# Minibinder design against an Armatimonadota DUF5666 protein

A tryptophan on a strand, with lysines and arginines nearby, marked the site studied on this target, a DUF5666 domain-containing protein from Armatimonadota. The binder was an 81-residue helical miniprotein. All structures and changes in binding came from computer prediction, and none was measured in the lab.

Target sequence: MKLGWAIAMLLGLASLMSAKTLVAQAKIVGVDARGFDLRVGTETLRAEDGVKCRFWRNFERSDRTAFASGDEVVVRLDIGSEPADLREMAEEKTGEWLAQIRSKPQECVVEKIENGDMAVVLAEGRKFTYRVSDKSEIQLKGRTDAKLHHLEKGAKVWVKGRLLPTLDTWVVLISDQPLEDPDEKKPAKKPDTPERTKSAIPALPNSGKLEAKFLACLLTLSMIDVVSGSKTFHITFTRETKFVMQGKSVSPNQVPKGTDCVITYKRDSQGRIIASKVEFFPPRGIETEHGTFNRRLY

Starting binder: MSLEEMALEKIENFIKKGKYKEAARGLLQVAKYDREVAKKILEDLAFSLLDEQMEKLLDKVIDLGENDKPFKSIEEVLKFF

Predicted structure:
């Protein structure tokens, strides 16, 4: 049994103090109110299910009462917990079905898209629900800017999914044309690095001063958020950025939301707004002991 | 660039360097500021990370969250946000 060596190998690696996820075929040898005793290969281990554990039988969602000692199952375990945390259990055939859905493109018909869920009917007639968002890639013949709302009920599509840590199956790609088997797809290199900066930076000059109200500091990420008028700006800072209030250095992490500020900035080569100085003003307005700043940036 | 895009890039860079504690701290800072952006970042990381990498990240999120109960699943972590 291939899975027997897999669990032994993962248990050997547990000494590295890494969290481990194991997918294994198992036989249920004991059931009680808290969990299951599972035989995996030659070993028996204890796994406990919580209220969020997902059970599958007969190609659909089920519950723990459908399972008993003697059943052959596919399980997803977090073996970094003691006892192991049972994340998912499926009847063996249903587990194989889920594995196909999670690893290979599926031909299906869209039934409904609502609140980030896409309900479909698979080619064999079984129902399944994917997670989908505006991050899912959508390829529709005749459209260069296909969006999720362009998919209609009854549309025949091919869906490539990926299992999320939440155990939802996320849509990587939806196409109205057949998709190749992932094992034969060899994306050598994917879009060169630069395409990530497509987002428009609001129409600020390349350098200058921005009058704003402080929203937040994301200190570990070296970022602050500010609002000027109706626009929110995401500002990067460096070790050289000076944060001052009333002539004294301050930590942006301690500045209250809503504090008036003036950001002296320049854009980097990727168009990001890099602050060289951020001056905060007490609640009595934007004037400082050093004079009045120009409030228009360009 | 959106907050999601900028924060995700910085979090991914921490993960590439093996700095899971810093990545988790950054994610928690986003979650405190804008929970929906943090959820989107976590979903995007699920596309790009190996399962083991994601679990290391979430283990550090649990550690930093000061929760007196262990989370039993990633769904519980997302609800905590």

Every mutation was on the binder and was judged against the parent sequence, the best design up to that round.

## Round 1: F14->N + E55->T

F14, on the binder's first helix, rested against target T220, while E55 on helix 4 had no stable partner. The pair was expected to reduce affinity sharply. No reliable complex emerged, perhaps because asparagine could not replace the ring's nonpolar surface, though the two effects were not separated.

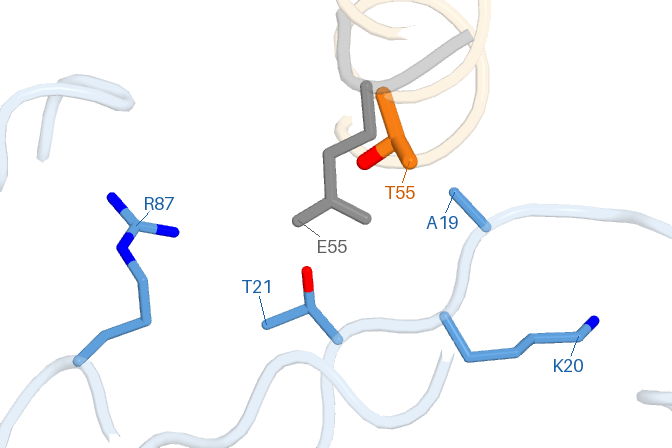
E55->T near target K20, T21 and R87, with the old side chain gray, the new one orange and target residues blue. The close-ups each come from a single predicted structure, whose polar contacts are dashed; the text counts only contacts that most of the models share.

## Round 2: E75->T

E75, on helix 5, made no lasting contact with the target. Threonine was predicted to be harmless but no improvement, and was not kept. It touched target D85 in a shifted pose, apparently to little effect.

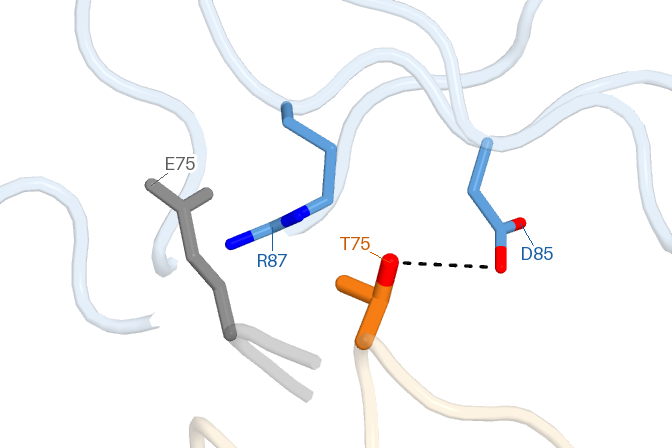
E75->T beside target D85 and R87.

## Round 3: S2->H + G26->L

S2, in the N-terminal loop, grazed target H234, and G26 on helix 2 just reached target T220 and L221. The variant came out far behind in the prediction. It had no dependable pose, possibly because leucine crowded a close approach that glycine allowed.

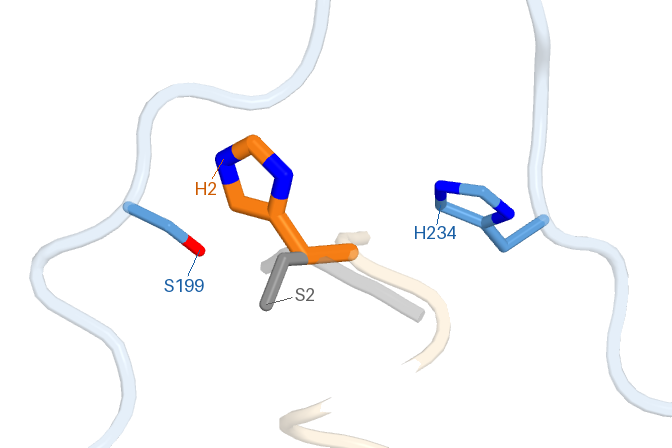
S2->H near target S199 and H234.

## Round 4: G26->A + F47->E

G26 again lay just off target T220 and L221, and F47 on helix 3 leaned on target W170 and V172. These mutations were predicted to be very harmful. The binder could not be placed with confidence. A charge would suit that hydrophobic patch poorly, although even a methyl at position 26 may have been too much.

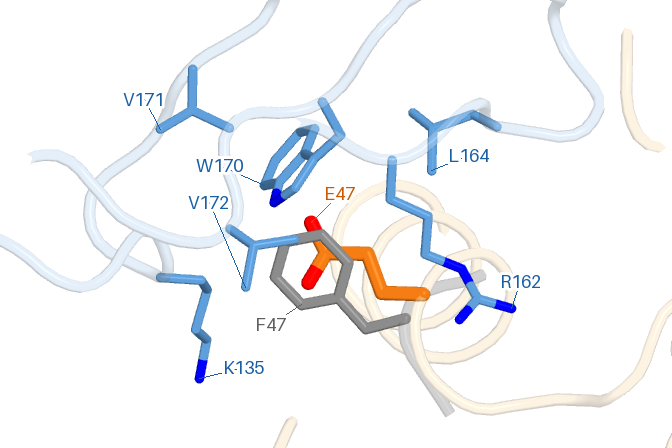
F47->E among target K135, R162, W170 and V172.

## Round 5: L50->E + I74->F

L50, in the loop after helix 3, brushed target R162, while I74 on helix 5 had no regular partner. This pair came out ahead in the prediction and became the parent sequence. The pose shifted, but neither new side chain held a steady contact, leaving the gain unexplained.

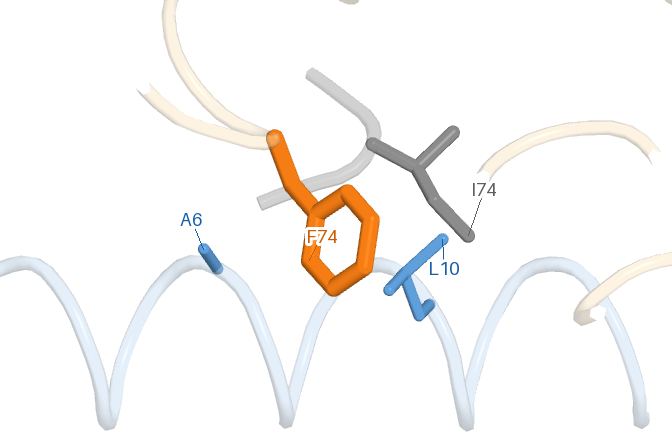
I74->F with target A6 and L10.

## Round 6: Q29->L + L45->M

Q29, on helix 2, lay against target L218 and T220 and hydrogen-bonded to T220 and the backbone of L219 and T220. L45 on helix 3 had no consistent target contact. A large drop in affinity was predicted, with no trustworthy pose. Leucine's side chain cannot form hydrogen bonds, making it the likelier cause.

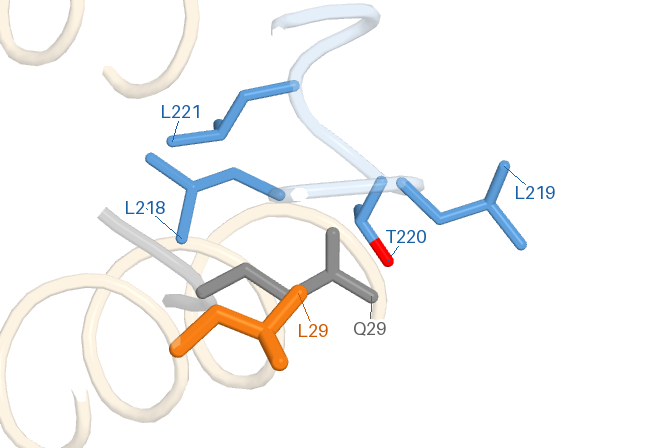
Q29->L facing target L218, L219, T220 and L221.

## Round 7: E5->D + Q29->E

E5 on helix 1 had no settled partner, and Q29 still held its hydrogen bonds to the target. The combination was expected to enhance affinity and was carried forward. In a shifted pose, D5 formed a salt bridge with target K135, while E29 kept the hydrogen bonds and added packing on target L219. Carboxylates accept hydrogen bonds well from backbone amides, but either mutation could have supplied the gain.

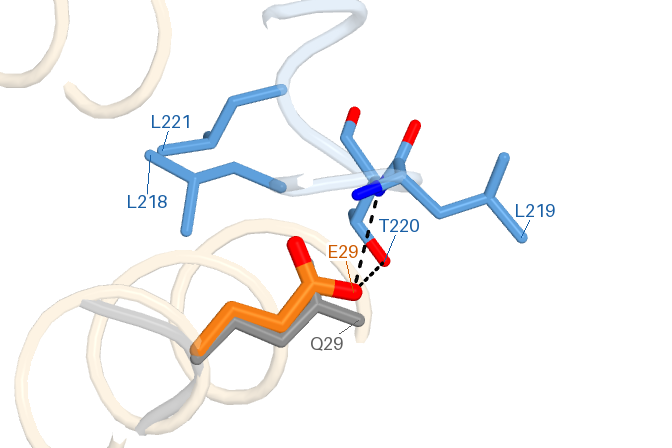
Q29->E facing target L218, L219, T220 and L221.

## Round 8: L3->D + M6->W

On helix 1, L3 packed against target H234 and shared a backbone hydrogen bond with it, and M6 touched target M223, H234 and R272. The prediction put this variant far behind. No credible complex formed. Aspartate probably gave up nonpolar packing, and tryptophan may have been too bulky.

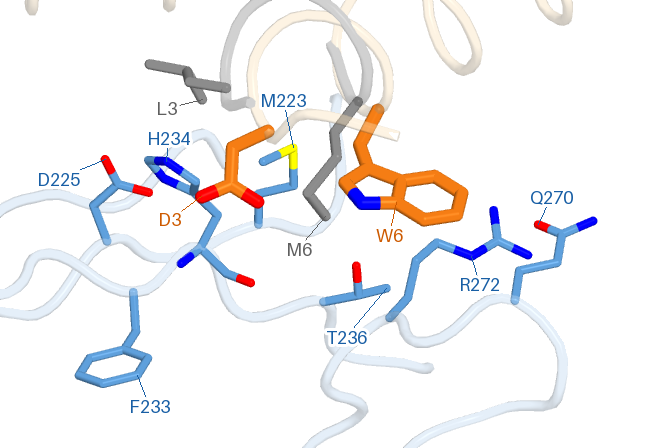
L3->D + M6->W near target M223, D225, H234 and R272.

## Round 9: A46->I

A46, on helix 3, touched target L164 and had a backbone hydrogen bond with target R162. Isoleucine was predicted to be helpful and joined the parent sequence. It kept the hydrogen bond and packed against target L167 and W170, probably filling hydrophobic space beyond alanine's reach.

The pose also moved. Binder E55 gained salt bridges to target R76 and R87, and binder D59 met target K52, while binder M54 left target P165.

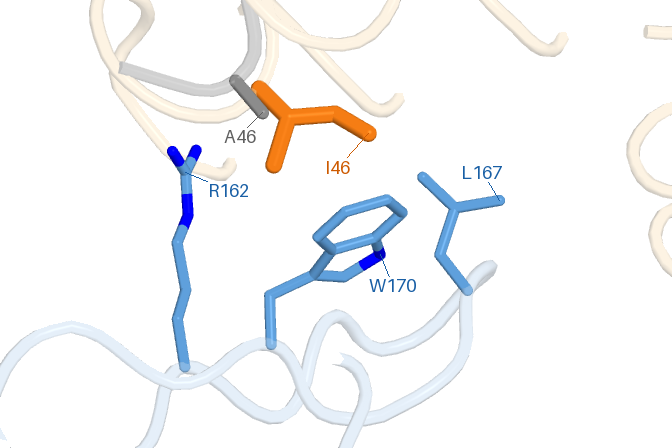
A46->I beside target R162, L167 and W170.

## Round 10: I46->A + E50->G

I46 sat against target L167 and W170. Both it and E50 had backbone hydrogen bonds with target R162, and E50 also paired with target K186. The change was expected to reduce affinity greatly. Neither replacement kept a stable contact, and the shifted binder lost other contacts with target K135, W170 and L218. Reverting to alanine alone would only have restored the previous parent, so glycine probably deepened the loss by removing a charge and loosening the loop.

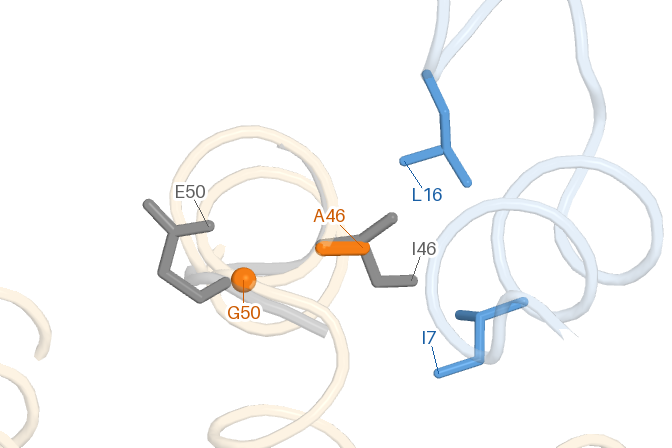
I46->A + E50->G with target I7 and L16.

## Round 11: K10->Y + L58->T

K10, on helix 1, lay along target L221 and M223 and hydrogen-bonded to the L221 backbone. L58 on helix 4 touched target L167. Together the mutations were predicted to be harmful. Y10 kept the packing and reached target R272 and T236, but lost the backbone bond. T58 lost L167, and binder D44 no longer packed on target K135. These losses apparently outweighed the additions.

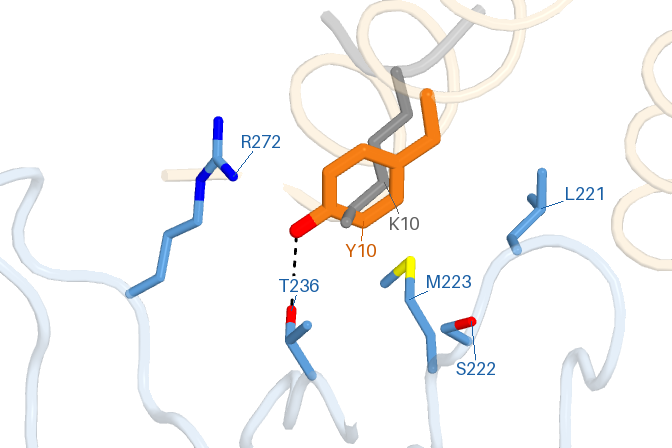
K10->Y among target L221, M223, T236 and R272.

## Round 12: L3->D + D44->E

L3 rested on target H234, and D44 on helix 3 formed a salt bridge with target K135. This variant fell far behind in the prediction. As in round 8, no reliable pose was found, casting suspicion on the shared L3->D without isolating it.

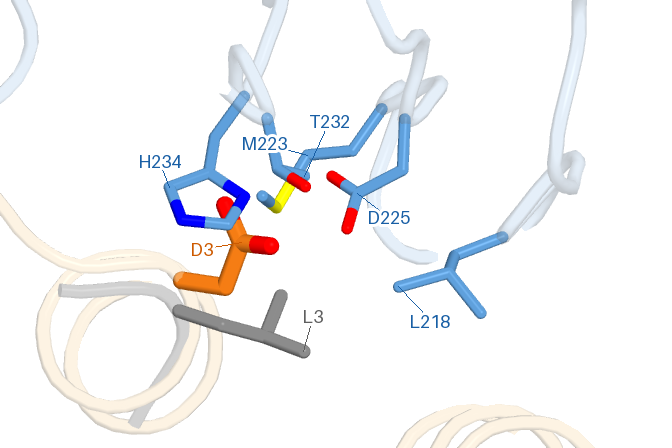
L3->D near target M223, D225, T232 and H234.

## Round 13: M6->W + A7->Y

M6 contacted target M223, H234 and R272, while its neighbor A7 skimmed target L221 and M223. The two aromatics were expected to lower affinity substantially. W6 left M223 and reached target G271. Y7 packed on target L218, L221 and M223 and hydrogen-bonded to target D225. Contacts were also gained elsewhere, though binder Y33 lost target L215 and binder D44 lost packing on target K135. The contacts did not readily explain so large a drop, but the rings may have unsettled the fit.

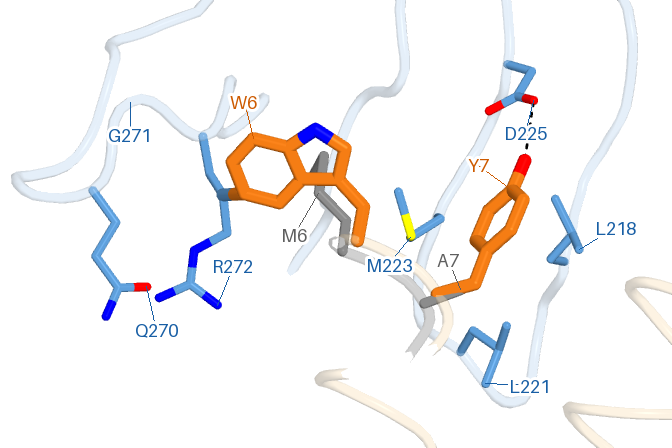
M6->W + A7->Y against target L218, L221, M223, D225 and R272.

## Round 14: D44->E + F74->I

D44 was paired with target K135, and F74 now lay against target K52 and T166. The variant came out behind in the prediction. E44 kept the salt bridge, whereas I74 only grazed target P165. The pose shifted, and binder E55 lost both arginine partners. Losing the ring seemed the likelier cause, though neither mutation was tested alone.

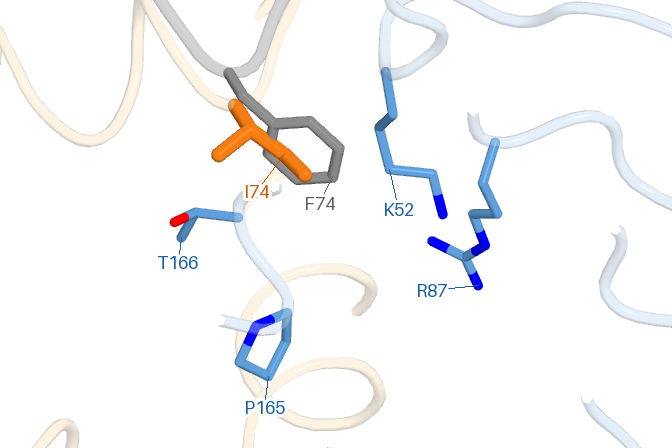
F74->I near target K52, R87, P165 and T166.

## What the target wanted

The best design came from round 9 and carried E5->D + Q29->E + A46->I + L50->E + I74->F. It came out far ahead of the start in the prediction, with a confidently modelled interface.

Final binder: MSLEDMALEKIENFIKKGKYKEAARGLLEVAKYDREVAKKILEDLIFSLEDEQMEKLLDKVIDLGENDKPFKSFEEVLKFF

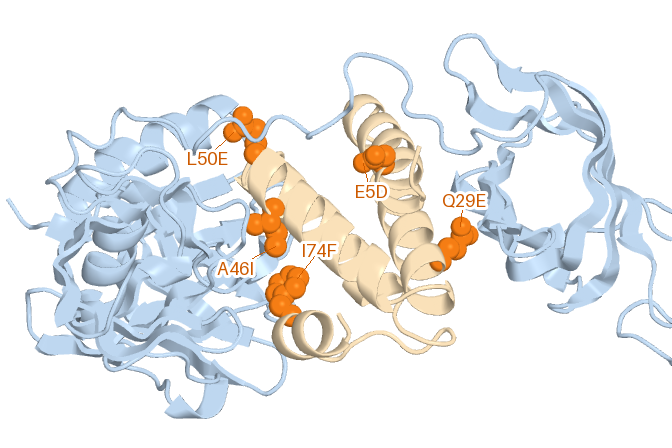
The whole final complex, with the target pale blue, the binder pale orange and the mutated side chains as orange spheres.

The predictions favored a binder spanning two patches. At target L167 and W170, they favored hydrophobic side chains at binder positions 46, 47 and 58, with I46 the only gain traced to a single mutation. Around target T220, they favored a hydrogen-bond acceptor at binder position 29, supported by binder F14 and K10, with binder L3 and M6 covering target H234.

Acidic binder residues suited the basic surroundings in the model: D44 met target K135, E50 met target K186, and E55 met target R76 and R87. Binder F74 added an aromatic contact with target K52 and T166.

On the evidence of paired mutations, the predictions argued against charges at binder positions 3 and 47, leucine at 29, glycine at 50, enlarging G26, and bulky rings at 6 and 7.